Minibinder substitutions against a bacterial DUF2000 domain-containing protein

This site on a bacterial DUF2000 domain-containing protein posed a mixed chemical problem: a binder had to cover nonpolar side chains while satisfying exposed backbone, lysines and a polar patch nearby. All structures and binding effects below came from prediction, and none was measured in a laboratory.

Target sequence: MNNYTDNDCKFVAVLNKKIELPKLLNALGHISAGLISLVKDVSDVQFLVYKDGTGTEHPAISKFPFIVLKADNGNQIRTARNAAIAEGIVYNDFVDTMIGTSAENQLSQTINKQENELEYYAIVFFGHADKLNAITKKFSLFNVPSNPNGVNTTGKLMFH

Starting binder, 63 residues: SSVAAYMTHPPPLRDHLRARLAELLEMRATGATDPDNPDQDVDEAIAETEAELEEVLEVLAAQ

Backbone model:
Amino acid sequence: MNNYTDNDCKFVAVLNKKIELPKLLNALGHISAGLISLVKDVSDVQFLVYKDGTGTEHPAISKFPFIVLKADNGNQIRTARNAAIAEGIVYNDFVDTMIGTSAENQLSQTINKQENELEYYAIVFFGHADKLNAITKKFSLFNVPSNPNGVNTTGKLMFH
Amino acid sequence: SSVAAYMTHPPPLRDHLRARLAELLEMRATGATDPDNPDQDVDEAIAETEAELEEVLEVLAAQ
Repeated sequence: MNNYTDNDCKFVAVLNKKIELPKLLNALGHISAGLISLVKDVSDVQFLVYKDGTGTEHPAISKFPFIVLKADNGNQIRTARNAAIAEGIVYNDFVDTMIGTSAENQLSQTINKQENELEYYAIVFFGHADKLNAITKKFSLFNVPSNPNGVNTTGKLMFH
Repeated sequence: SSVAAYMTHPPPLRDHLRARLAELLEMRATGATDPDNPDQDVDEAIAETEAELEEVLEVLAAQ
């Protein structure tokens, strides 16, 4: 008999499979860090301090799962973002204009695009699992291809 | 192999894969498509999701 009330919250990230893996890793770091500043009550994330056998403390990992999914394109991420806005789910996203030379240039490039011109690289959510499942169930697990030909010369992942 | 990176929390991953599989089966039964991904091969997505779910269920059964 399973007890299904044990993990009532989670993080879910969705990464655009068309974007180079190093850019996706950078984006995921930024949006995850920023997401914590957007949560209304940070104690809801339930960070744990892990103490090892020598007594050293490892400062903060949430008790809740962090699931990383993939989107086939940026429009799937845009649609999930719109759904999160409609449902009041806390989110943070990363778009194509947020990478490159400097923060000043990134701000300028971003203001010069309409929302429908942006390429979504990544999005991250935190909240109750049942609400998140409804907006994320269309995404497959993020994976790294199992052979060396699964990453092309530009660093893009190649999926089946 | 693809799920191995996420196996620190098997029950939430199982729940996600079940929800995804249910969505895909409904799409196949009704002929519905994701407007953002109209060229998706639904049968291939079902097979991938079933394989990932089987791997997670094996881990859960071993505990």

Substitutions were always in the binder. Each mutant was built on and compared with the reference, the best design up to that point.

1. In p.Val3Ile/p.Asp34Asn, the original Val3 had rested on target Leu141, while Asp34 had a hydrogen bond to target Gln76 and a salt bridge to target Lys138. The mutant was predicted to reduce affinity greatly and was dropped. It had no reliable bound position. Removing a charge opposite a lysine was a plausible cause, but the substitutions were not separated.

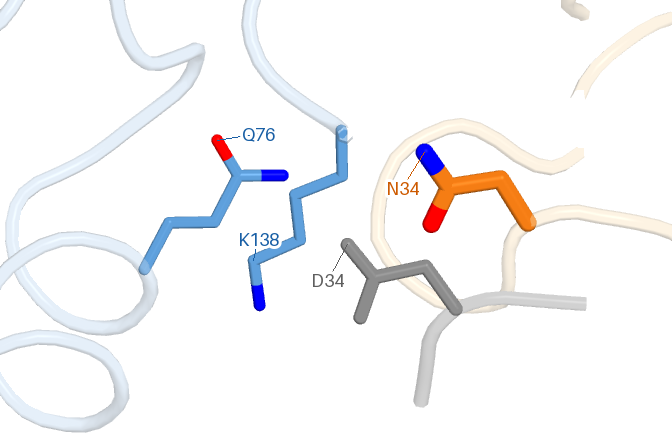
Close-up of p.Asp34Asn by target Gln76 and Lys138, with the old side chain gray, the new one orange and target residues blue. Only one of the repeated predictions is pictured each time, with dashes for its possible hydrogen bonds; the text goes by what most predictions agree on, which may be fewer bonds.

2. For p.Tyr6Met/p.Glu48Leu/p.Glu52Arg, binder Tyr6 had lain against target Val68 and Leu141 and hydrogen-bonded to the Phe142 backbone. Binder Glu48 had grazed target Asn143, and Glu52 had touched target Leu141. Contact with the target was expected to weaken, and the reference stayed. The mutant could not be placed with confidence, leaving the cause unresolved.

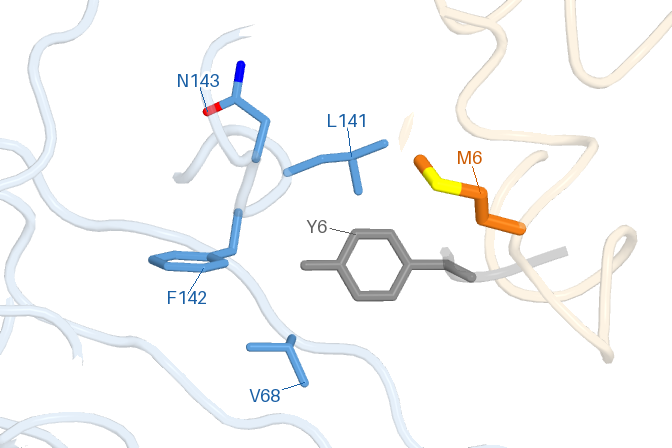
p.Tyr6Met, laid onto the earlier design's pose, with target Val68, Leu141, Phe142 and Asn143.

3. p.Glu23Trp replaced a first-helix glutamate that had packed and formed a salt bridge with target Lys137. Predicted binding improved, and the mutant became the reference. Trp23 lay against target Lys137 and Lys138, although binder Tyr6 left target Val68. Lysine has a long hydrocarbon stem, and covering these stems with an indole probably outweighed an exposed ion pair.

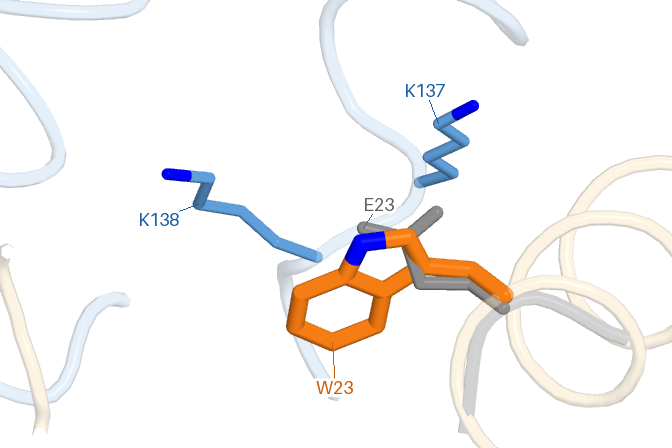
p.Glu23Trp with target Lys137 and Lys138.

4. p.Val3Ile alone enlarged a loop residue that had touched target Leu141. The change left computed affinity about the same and was not kept. Ile3 met the same leucine in a shifted pose. This tolerance, though on a newer reference, cast suspicion on Asn34 in mutant 1.

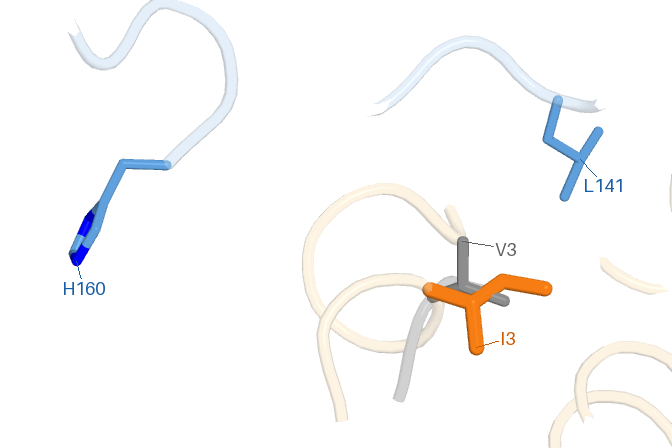
p.Val3Ile with target Leu141 and His160.

5. p.His9Asn altered a loop residue that had rested on target Pro65. The mutant was modelled as roughly affinity-neutral, so His9 remained. Asn9 still reached target Pro65, suggesting that this contact did not require a ring.

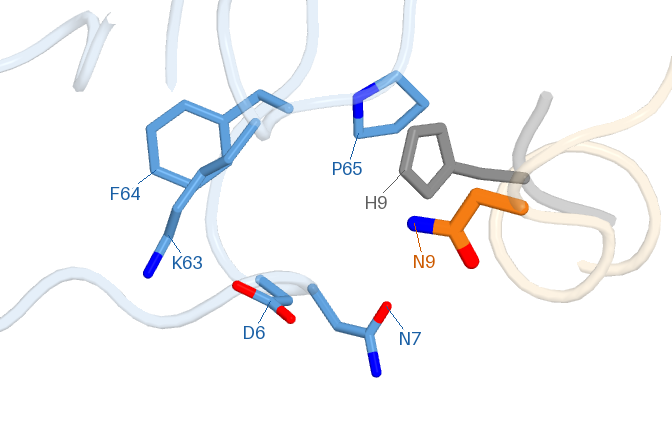
p.His9Asn with target Asp6, Asn7, Lys63, Phe64 and Pro65.

6. Both sites of p.Pro11Arg/p.His16Tyr lay in the first helix. Binder Pro11 had no consistent partner, while His16 had touched target Leu69 and Lys137 and hydrogen-bonded to the Phe139 backbone. Contact was expected to strengthen, and this became the reference.

Arg11 reached target Tyr4. Tyr16 kept the backbone bond and spanned target Leu69 and Leu141, a nonpolar surface that plausibly suited its larger ring. Binder Tyr6 gained target Phe66 and Ile67, and binder Ser2 joined target Leu141 as binder Leu17 and Glu52 left it. Neither substitution could be credited alone.

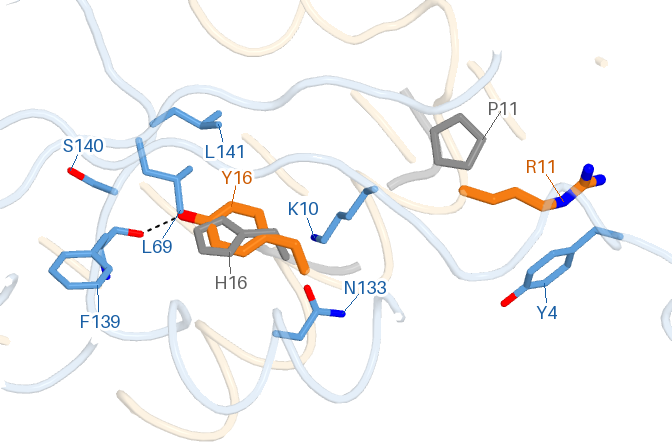
p.Pro11Arg/p.His16Tyr with target Tyr4, Lys10, Leu69, Asn133, Phe139, Ser140 and Leu141.

7. p.His9Phe replaced a histidine that now hydrogen-bonded to the target Lys63 backbone as well as touching Pro65. Predicted binding roughly held, and the reference was unchanged. Phe9 lost the bond but covered target Phe64 and Pro65, perhaps an even exchange.

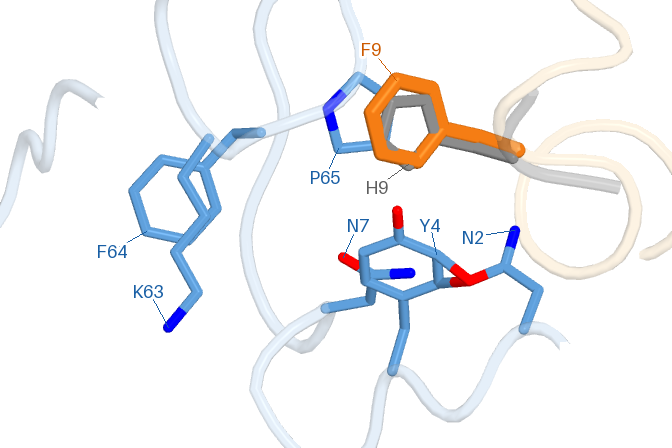
p.His9Phe with target Asn2, Tyr4, Asn7, Lys63, Phe64 and Pro65.

8. p.Tyr16Ile/p.Asp36Glu changed the ring spanning target Leu69 and Leu141, and a loop aspartate engaging target Asn73, Asn75, Gln76, Thr79 and Lys138. The pair sharply decreased predicted affinity and was discarded. Glu36 kept all those partners except Asn75. Ile16 moved to target Lys10 and Ile67, losing both leucines and the Phe139 backbone bond. Binder Arg20 also lost target Lys137, and binder Tyr6 lost target Phe66. Tyrosine's removal seemed the likelier cause, although it was not isolated.

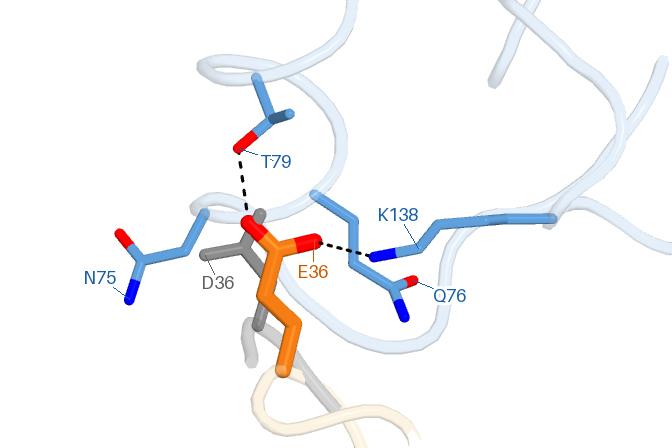
p.Asp36Glu with target Asn75, Gln76, Thr79 and Lys138.

9. p.His9Val/p.Asp34Leu removed the histidine at target Lys63 and Pro65 and the aspartate bonded to target Gln76 and Lys138. The mutant was computed to be strongly affinity-reducing and was set aside. Val9 kept only target Pro65, and Leu34 found no lasting partner. Binder Asp36 lost its salt bridge too, and binder Asn37 left target Gln76. Since position 9 had tolerated other residues, leucine in a polar loop was the main suspect.

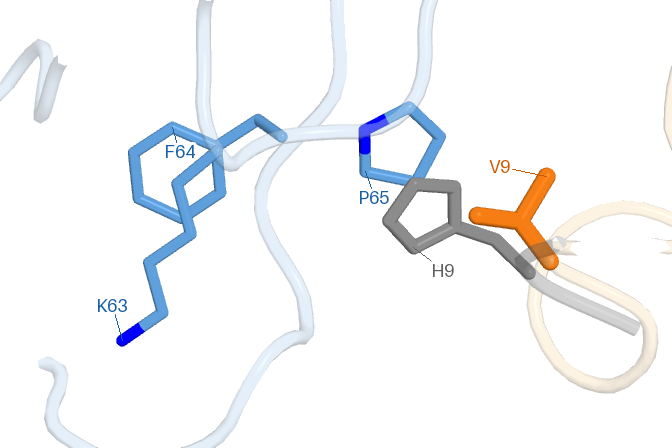
p.His9Val with target Lys63, Phe64 and Pro65.

10. p.Arg11Lys exchanged the arginine lying on target Tyr4 for another cation. Contact was expected to persist at about the same strength, and Arg11 stayed. Lys11 only brushed target Asn7, while binder Tyr6 regained target Val68. The contact with target Tyr4 therefore appeared dispensable.

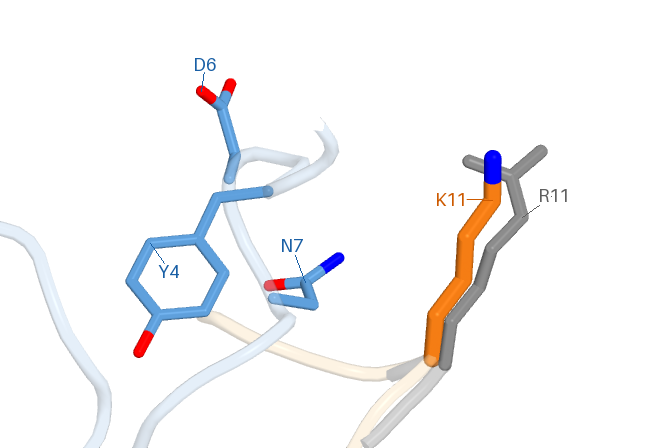
p.Arg11Lys with target Tyr4, Asp6 and Asn7.

11. p.Arg20Lys replaced a first-helix arginine that had hydrogen-bonded to the backbone of target Lys137 and Lys138 and packed against Lys137, Phe139 and Ser140. Modelled binding worsened greatly, so Arg20 was retained. Lys20 still touched target Lys137 but bonded instead to Ser140 and the Phe139 backbone. Binder Tyr6 traded target Phe66 for Val68, and binder Asn37 left target Gln76. Charge was conserved, so the likely loss was the flat guanidinium group, which can bridge neighbouring carbonyls.

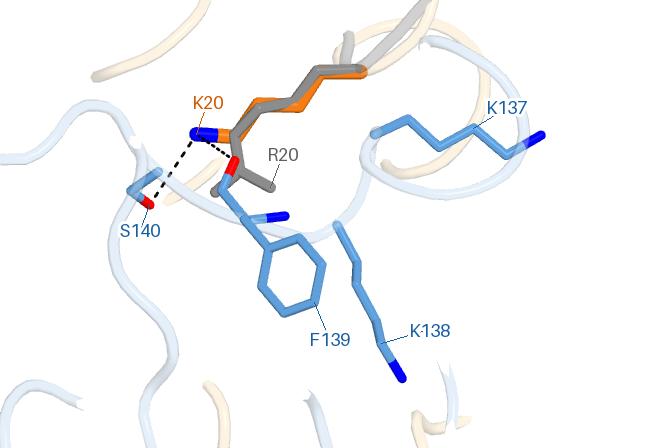
p.Arg20Lys with target Lys137, Lys138, Phe139 and Ser140.

12. In p.His9Asn/p.Arg11Glu, the histidine had engaged target Lys63 and Pro65, and the arginine target Tyr4. Together the changes greatly lowered predicted affinity and were not adopted. Asn9 hardly reached target Pro65, Glu11 had no stable partner, and binder Ser2 and Tyr6 lost target Leu141 and Phe66, respectively. Asn9 had been tolerated on an earlier reference, so repulsion between Glu11 and nearby target Asp6 was a possible explanation.

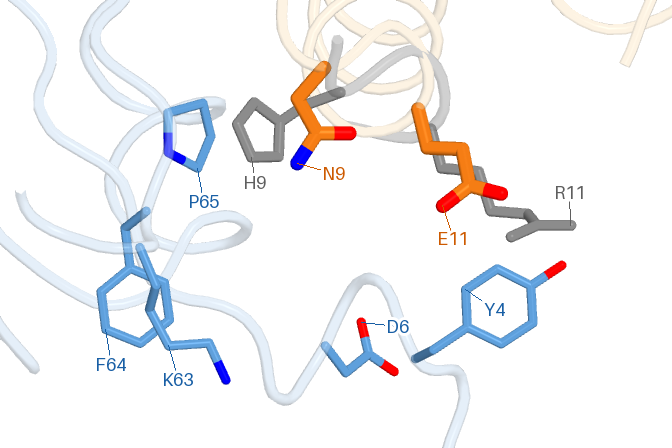
p.His9Asn/p.Arg11Glu with target Tyr4, Asp6, Lys63, Phe64 and Pro65.

13. p.Ser2Tyr replaced a serine that had touched target Leu141 and hydrogen-bonded to the Phe142 backbone. The mutant was predicted to be about affinity-neutral and was not carried forward. Tyr2 gave up the bond and lay on target Leu141 and Asn143. Binder Asp34 lost its salt bridge, so that bridge alone probably did not explain mutants 1 and 9.

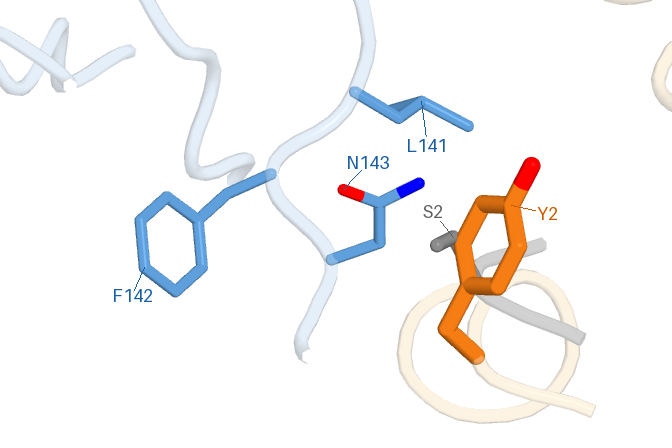
p.Ser2Tyr with target Leu141, Phe142 and Asn143.

14. p.Ser2Gly/p.Arg20Lys removed the serine at target Leu141 and Phe142 and the arginine along target Lys137 to Ser140. Contact was expected to weaken greatly, and the reference stood. Gly2 only skimmed target Phe142. Lys20 rearranged as in mutant 11 and was probably sufficient to explain the drop.

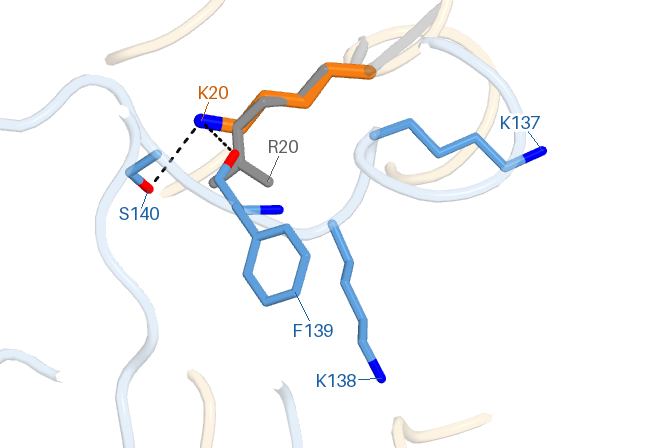
p.Arg20Lys with target Lys137, Lys138, Phe139 and Ser140.

15. Of the binder residues changed in p.Ala5Pro/p.Pro12Ala/p.Glu44Gly, only Pro12 had a regular partner, target Pro65. Computed binding improved, and the mutant became the reference. Ala12 scarcely touched that proline, while Pro5 and Gly44 made no consistent contact. The contacts did not explain the gain, which may have reflected the binder's own backbone preferences.

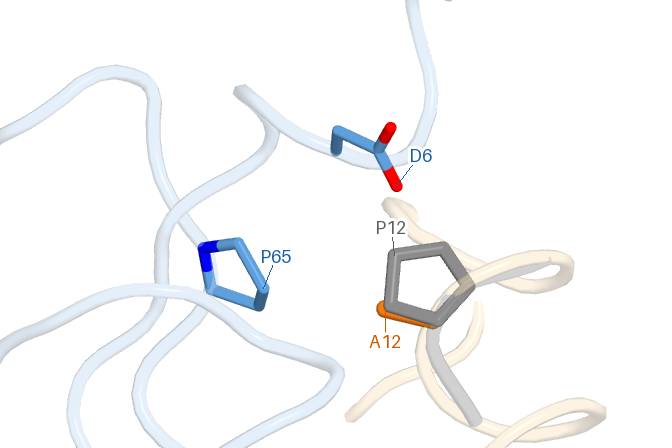
p.Pro12Ala with target Asp6 and Pro65.

16. For p.Ser2Asn/p.Asn37Gln/p.Glu48Asp, binder Ser2 had touched target Leu141. Binder Asn37 had hydrogen-bonded to target Asp72 and touched Gln76, while binder Glu48 had grazed target Ser140 and Asn143. The changes barely altered predicted affinity and were not kept. Asn2 stayed on the leucine, and Asp48 had no regular partner. Gln37 still touched target Asp72 but bonded to Asn73, apparently a comparable arrangement.

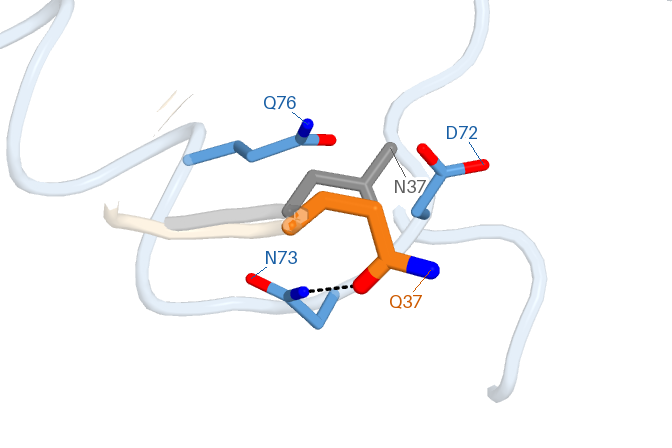
p.Asn37Gln with target Asp72, Asn73 and Gln76.

17. p.Tyr6Met/p.Glu52Arg replaced a tyrosine that had covered target Phe66, Ile67 and Leu141 and hydrogen-bonded to the Val68 backbone, plus a glutamate just reaching target Leu141. The mutant was modelled as affinity-reducing and was dropped. The pose shifted, with Arg52 on target Leu141 and Met6 only brushing target Lys156, Leu157 and Phe159. Binder Ser2, His9 and Asp34 also lost interactions. Losing tyrosine's ring and hydroxyl plausibly loosened the binder, but Arg52 accompanied Met6 both here and in mutant 2.

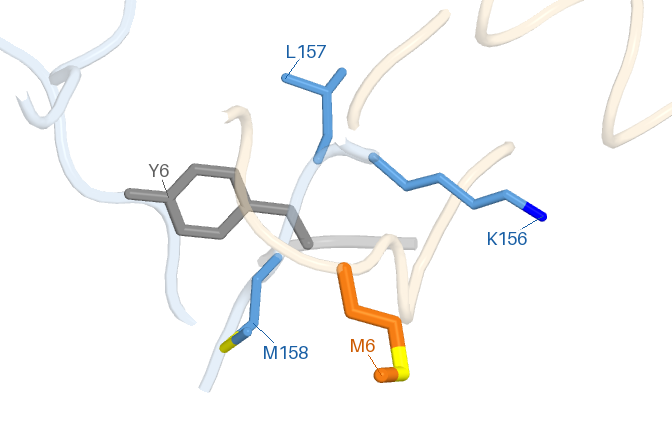
p.Tyr6Met, with the old binder laid onto the new pose, beside target Lys156, Leu157 and Met158.

The best design overall was mutant 15, carrying p.Ala5Pro/p.Pro11Arg/p.Pro12Ala/p.His16Tyr/p.Glu23Trp/p.Glu44Gly. It was predicted to bind far better than the starting binder, with a confidently modelled interface.

Final sequence: SSVAPYMTHPRALRDYLRARLAWLLEMRATGATDPDNPDQDVDGAIAETEAELEEVLEVLAAQ

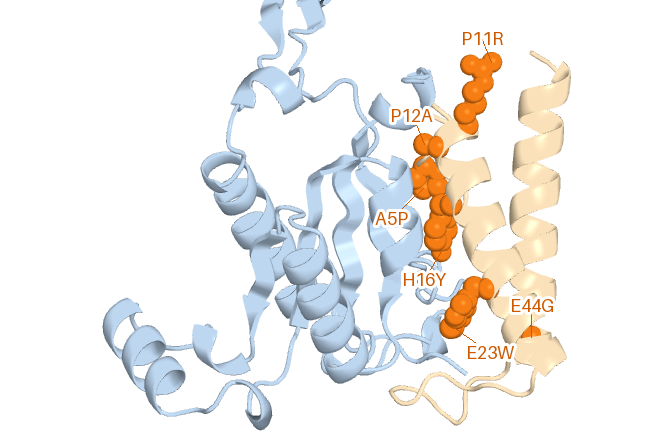
The whole final complex, with the target pale blue, the binder pale orange and side chains differing from the start as orange spheres.

The predictions favored binder tyrosines at 6 and 16, each combining nonpolar packing with a bond to target backbone, and surrounding target Leu141 together with binder Leu13. The clearest single-substitution evidence supported Arg20 against the backbone of target Lys137 and Lys138, and Trp23 against their side chains. Aspartates at binder positions 34 and 36, with an amide at 37, suited the polar patch around target Asp72, Gln76 and Lys138. Binder positions 2, 3 and 9 allowed some variety, and position 11 accepted either arginine or lysine.

The predictions argued most directly against lysine at binder position 20. On the weaker evidence of combined substitutions, they also disfavored aliphatic replacements for either tyrosine, an uncharged residue at 34 and an acid at 11.